Interviewer: How does a nanobody grip a surface where greasy side chains lie among charged ones? The target is a YlmC/YmxH family sporulation protein from Bacillota.

Target sequence: MRICSVNELKNKEVINLCDGSRLGYVSDIEIDLDCGSVISLLVPGDARLFSFGKCELIRVLWCDIERIGDDVILVRKQLPSGELNGDNRNKR

Starting nanobody: EVQLVESGGGLVQAGGSLRLSCAASGSIENVLNLGWYRQAPGKQRVVVASIYSDDDTYYSNSVKGRFTISRDNAKNTVYLQMNSLKPEDTAVYYCWLLPSVNEQYWGQGTQVTVSS

Computed backbone of the complex, before any changes:
Amino acid sequence: MRICSVNELKNKEVINLCDGSRLGYVSDIEIDLDCGSVISLLVPGDARLFSFGKCELIRVLWCDIERIGDDVILVRKQLPSGELNGDNRNKR
Amino acid sequence: EVQLVESGGGLVQAGGSLRLSCAASGSIENVLNLGWYRQAPGKQRVVVASIYSDDDTYYSNSVKGRFTISRDNAKNTVYLQMNSLKPEDTAVYYCWLLPSVNEQYWGQGTQVTVSS
Repeated sequence: MRICSVNELKNKEVINLCDGSRLGYVSDIEIDLDCGSVISLLVPGDARLFSFGKCELIRVLWCDIERIGDDVILVRKQLPSGELNGDNRNKR
Repeated sequence: EVQLVESGGGLVQAGGSLRLSCAASGSIENVLNLGWYRQAPGKQRVVVASIYSDDDTYYSNSVKGRFTISRDNAKNTVYLQMNSLKPEDTAVYYCWLLPSVNEQYWGQGTQVTVSS
């Protein structure tokens, strides 16, 4: 059983193995209150669009996580177009 | 700093095979992830196949059963055996190495062209 605090998660950078991009650091999580399970990690999007106090959050589903290391979270989040993915079913 | 040099690309007829090689200037044994990405004209670069340090492998759905990734840690070399090639496989193929979260290295790319 591996245990990780939320503060420890927030110190890890998320890298999308689908395209090699750095998504950023975990800022929040979403929890299913009925069962206590983590559903997703939230990662800030493009901070340059931080106008009017808005920041786009990237939602990374727990099932998209491949590995959680000491400093990194490796994920396979489907890219936003069917033309570039290797999966015949679009995942979001 | 690690340098990556790809070789083995070229022109091949559909149904044919190619083997790509990527020579790294440093150790590839204990990296977080390494592998091959490709970029077709007008498309974004996407993963083809990759290997973790424990030799667990990943293949995109479009290449499963046709492509095989492998490595030789003693030679610091990563390979991609590409069989049953299709015109849709036409792209520039890039070697990629992720030693740690703060380090990413990309090769210059090698062109693979599959004629119908």

Designer: It must cover the greasy patches without stranding the charges. Initially, binder Y37 and V47 hydrogen-bond to the backbone of target L17 and C18, while binder D54 and D56 pair with target R67. Numbering is sequential along each chain, rather than by an antibody scheme. All structures and outcomes here are computer predictions, not measurements.

Interviewer: Would Q104L, in the binder's CDR3, disrupt binding?

Designer: No, it enhances predicted binding and becomes the incumbent, our best so far. Glutamine hydrogen-bonds to the backbone of target G20. Leucine instead rests against target R22, whose hydrocarbon stem plausibly suits it.

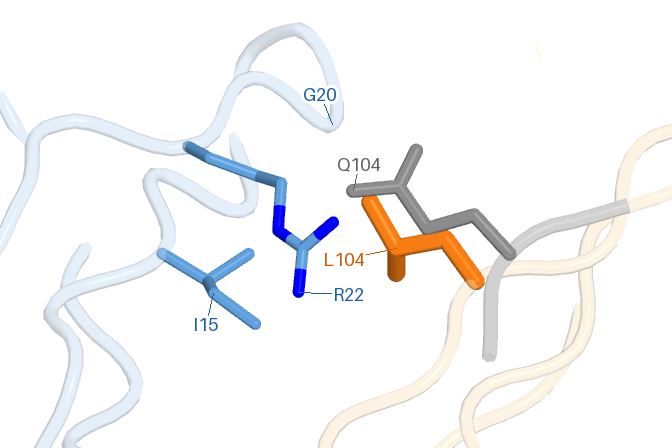
Q104L near target I15, G20 and R22, with the old side chain gray, the new one orange and target residues blue. Each close-up shows one of several predicted models, with close polar atoms joined by dashes; the discussion ignores those that don't recur across predictions.

Interviewer: True or false: L104Y strengthens binding.

Designer: False; predicted binding weakens, so leucine stays. Tyrosine touches target R22 and restores the G20 hydrogen bond, but the pose shifts, perhaps to accommodate its bulk.

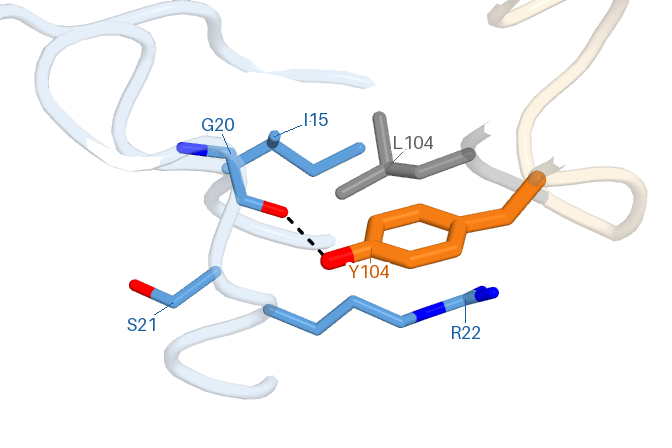
L104Y beside target I15, G20, S21 and R22.

Interviewer: Could Y52F, in CDR2, weaken the interaction?

Designer: Unlikely; it should strengthen it, and the swap is kept. Losing the hydroxyl removes hydrogen bonds to target E66 and R76, but the ring still lies against L17 and R67 in a shifted pose. Packing seems to matter more than those bonds.

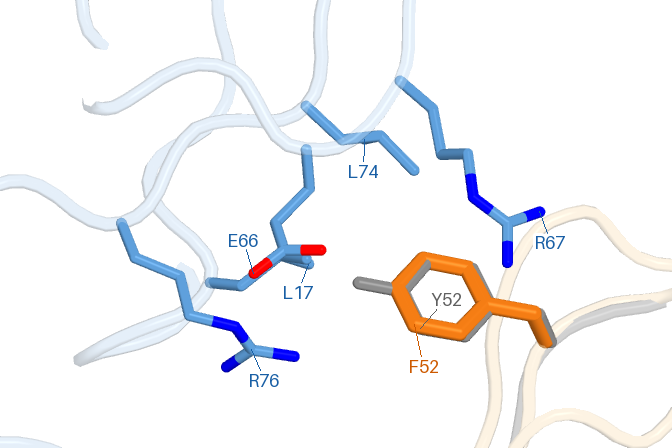
Y52F among target L17, E66, R67, L74 and R76.

Interviewer: Evaluate F52L: better binder, worse binder, or equivalent?

Designer: Much worse in the model, with no reliable pose. Leucine is greasy too, but probably cannot replace a flat ring against target L17 and R67.

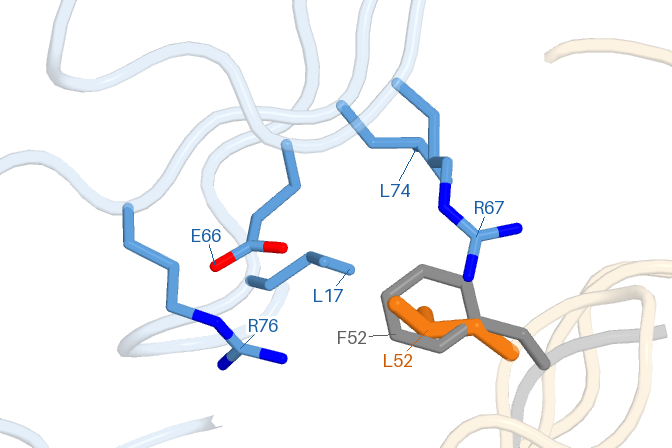
F52L on the earlier pose, with target L17, E66, R67, L74 and R76.

Interviewer: Would Y58F, also in CDR2, disrupt binding?

Designer: No, predicted binding looks undisturbed, and the incumbent stands. Either ring leans on target R76, so the hydroxyl appears dispensable.

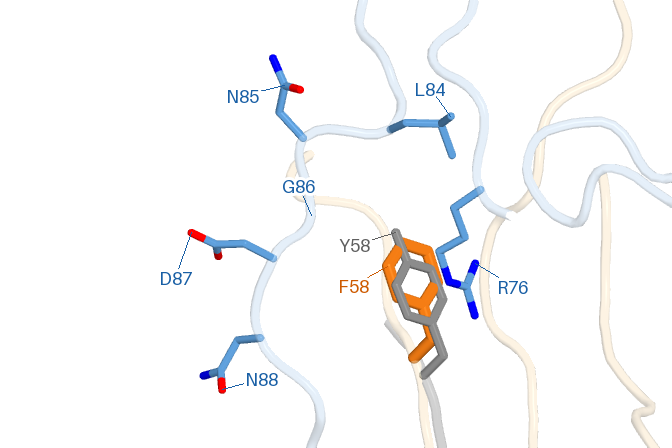
Y58F near target R76 and L84 through N88.

Interviewer: True or false: Y59R, next door, strengthens binding.

Designer: False; predicted binding falls sharply, and no convincing pose emerges. Tyrosine only grazes target G86 and D87, so lost contacts hardly explain this.

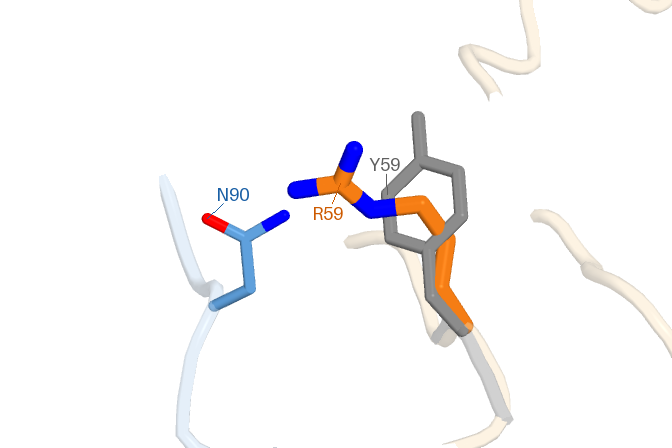
Y59R on the earlier pose, with target N90.

Interviewer: Could L98T, in CDR3, weaken the interaction?

Designer: Yes, it likely weakens it greatly, leaving no dependable pose. Leucine nestles against target I15 and L74, a greasy patch that the shorter, more polar threonine presumably cannot cover.

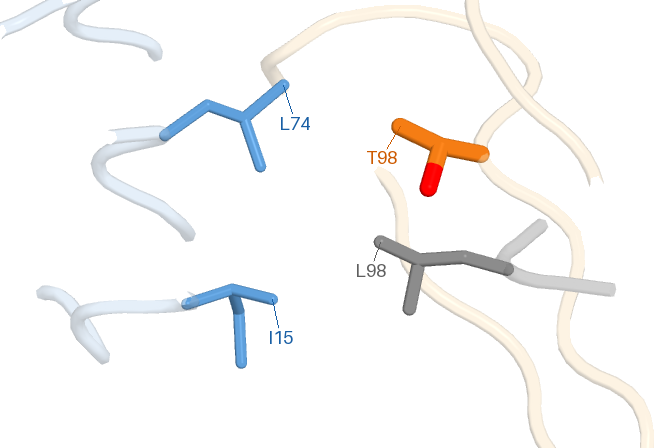
L98T beside target I15 and L74.

Interviewer: How does S50D, in CDR2, rate: better, worse, or equivalent?

Designer: Far better by prediction, and it becomes the incumbent. Serine scarcely reaches target R76, whereas aspartate forms a salt bridge with it, the likely source of the gain. Binder N102 also picks up hydrogen bonds to target E13, R22 and Y25.

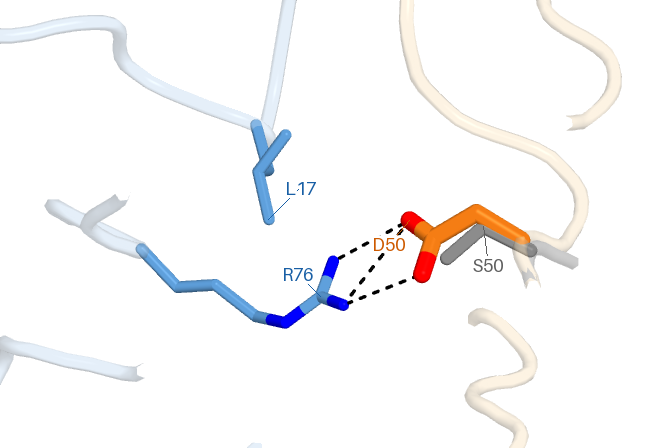
S50D with target L17 and R76.

Interviewer: Would S100N, in CDR3, disrupt binding?

Designer: No, modelled binding holds level, so serine stays. Both side chains merely brush the target around D71.

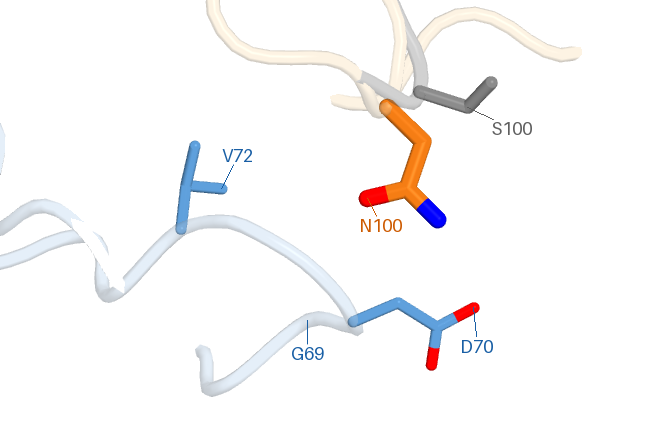
S100N near target G69, D70 and V72.

Interviewer: True or false: N33S+D50S strengthens binding.

Designer: False; predicted binding is much weaker, without a trustworthy pose. The pair removes the salt bridge to target R76 and shortens CDR1's N33, which sits against target L17. The earlier incumbent docks with serine at 50, which suggests that N33 matters too.

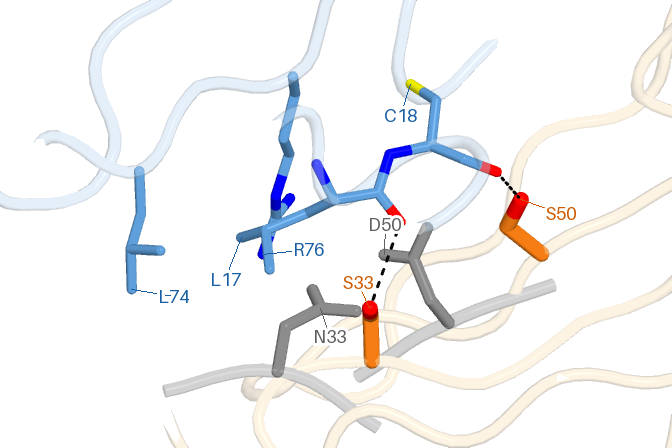
N33S+D50S with target L17, C18, L74 and R76.

Interviewer: Could Y58T+N102G weaken the interaction?

Designer: Unlikely; it should stay similar, and the incumbent remains. Threonine keeps contact with target R76 and adds a hydrogen bond, while glycine gives up the bonds to target E13, R22 and Y25. The swaps may be individually neutral or may offset each other.

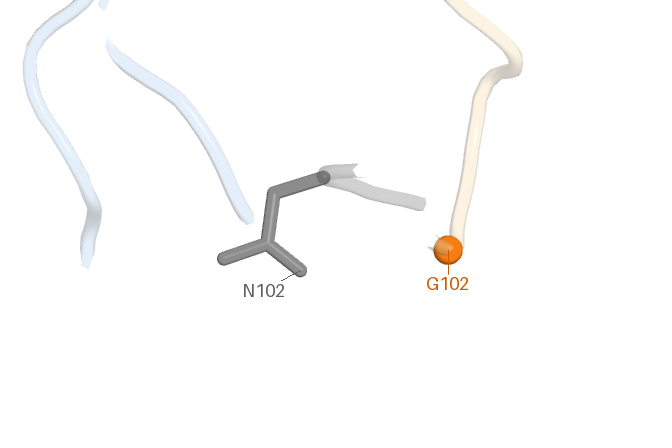
N102G, with no target residue close enough to draw.

Interviewer: Evaluate W96Y, in CDR3: better, worse, or equivalent?

Designer: A worse binder, as modelled. Tryptophan covers target L17 and G20, while tyrosine only skims I15 and G20. Glycine leaves the backbone exposed, and the broader ring probably covers it better.

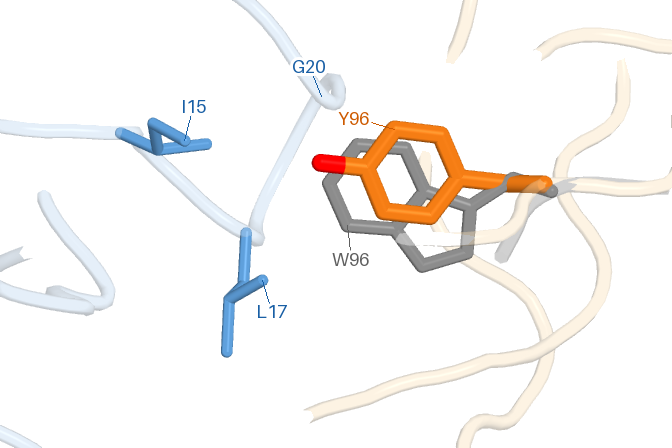
W96Y beside target I15, L17 and G20.

Interviewer: Would Y59S disrupt binding?

Designer: No, computed binding is about the same, and tyrosine stays. Neither residue holds a steady target contact. The earlier trouble here therefore seems to come from introducing arginine rather than losing the ring.

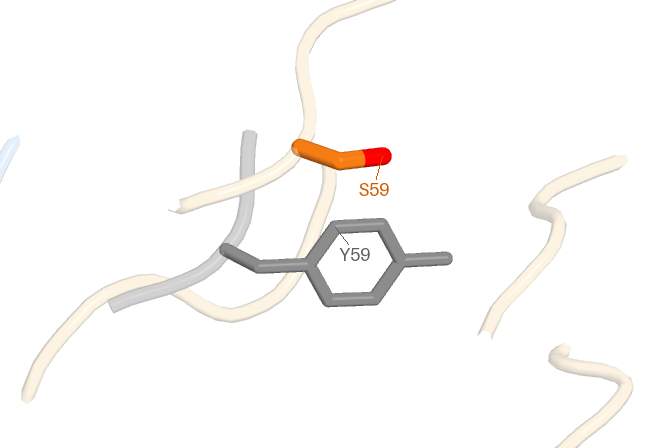
Y59S, with no target residue close enough to draw.

Interviewer: True or false: F52H strengthens binding.

Designer: False; predicted binding is essentially unchanged, so phenylalanine stays. Histidine loses contact with target L17 and L74, but still lies against E66 and R67 and hydrogen-bonds to E66. Given the leucine variant, a flat ring looks like the shared requirement.

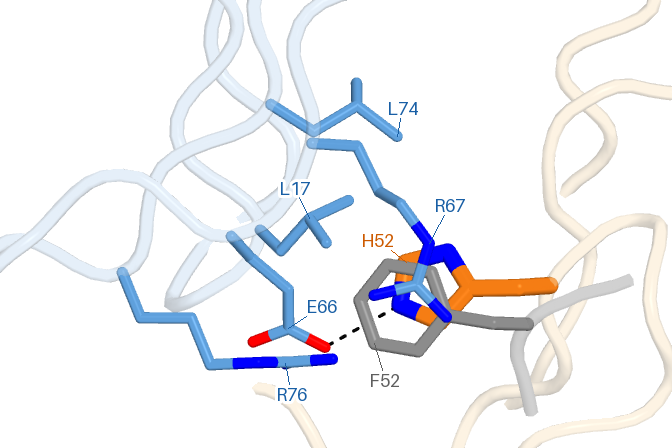
F52H among target L17, E66, R67, L74 and R76.

Interviewer: Could N102M, in CDR3, weaken the interaction?

Designer: Unlikely; it should stay similar, and the incumbent holds. Methionine trades hydrogen bonds to target E13, R22 and Y25 for a glancing touch on R22. As the glycine variant also suggests, those bonds seem to contribute little.

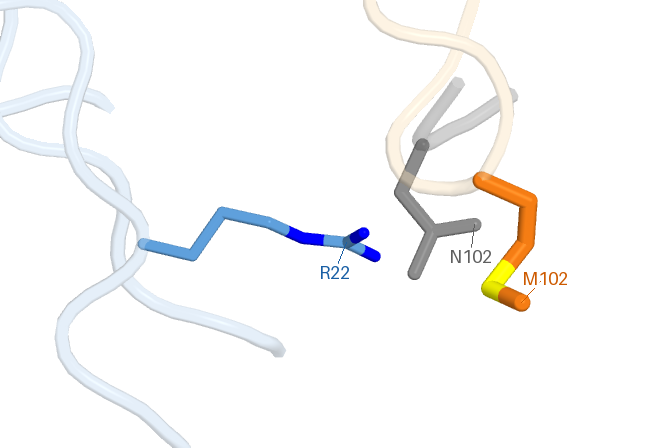
N102M near target R22.

Interviewer: Evaluate P99R+V101R, both in CDR3: better, worse, or equivalent?

Designer: A better predicted binder, and both swaps are kept. Valine 101 hardly reaches target D71. Arginine there lies along target E13, Y25 and D71, with hydrogen bonds to Y25 and the N11 backbone, and from its own backbone to R22 and D71. Its positive charge plausibly suits the nearby acids. Position 99 makes no lasting contact either way, but losing proline could reshape the loop, so neither swap earns sole credit.

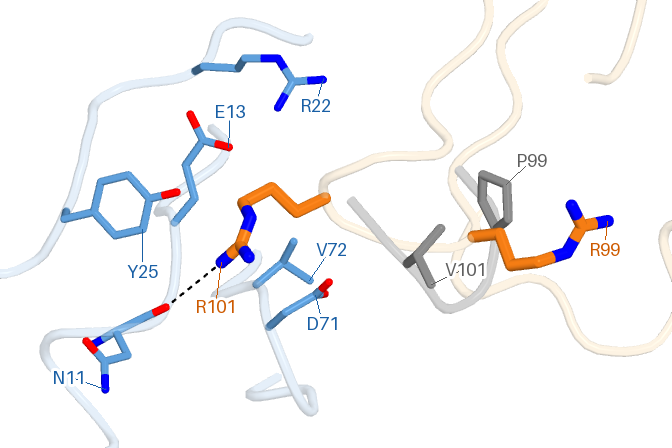
P99R+V101R with target N11, E13, R22, Y25, D71 and V72.

Interviewer: Would Y58F disrupt binding on this background?

Designer: No, predicted binding again looks undisturbed, and tyrosine stays. Both rings rest on target R76.

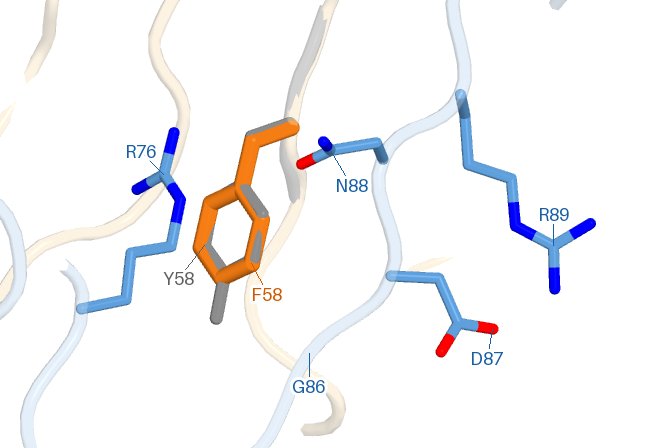
Y58F near target R76 and G86 through R89.

Interviewer: Which design comes out best overall?

Designer: The one carrying S50D+Y52F+P99R+V101R+Q104L, predicted to bind far better than the start, with a confidently modelled interface.

Final nanobody: EVQLVESGGGLVQAGGSLRLSCAASGSIENVLNLGWYRQAPGKQRVVVADIFSDDDTYYSNSVKGRFTISRDNAKNTVYLQMNSLKPEDTAVYYCWLLRSRNELYWGQGTQVTVSS

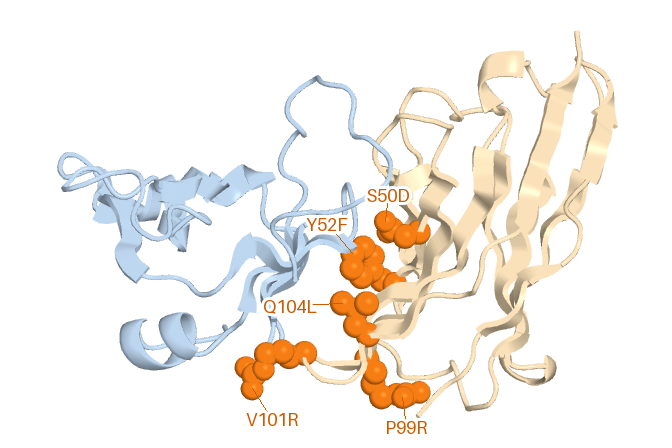
The final complex, with the target pale blue, the binder pale orange and side chains that differ from the start as orange spheres.

Interviewer: What does this target want from a binder?

Designer: The predictions favor a greasy center bordered by matched charges. In the center, binder W96 supplies a broad ring over target L17 and G20, L98 covers I15 and L74, and position 52 needs a flat ring against R67, with phenylalanine and histidine comparable. Framework Y37, V47 and W106 hold the target's L17 to G20 loop, though no variant tests them.

At the border, the predictions favor aspartate at 50 for target R76, leucine at 104 against R22, and R101, accompanied by R99, toward E13 and D71. Binder D54 and D56 keep their salt bridges to R67. Positions 58, 100 and 102 tolerate the swaps tried.

The predictions argue against smaller side chains at 96 and 98, leucine at 52, tyrosine at 104, arginine at 59 and probably serine at 33. Extra hydrogen bonds alone are a poor guide to what this surface favors.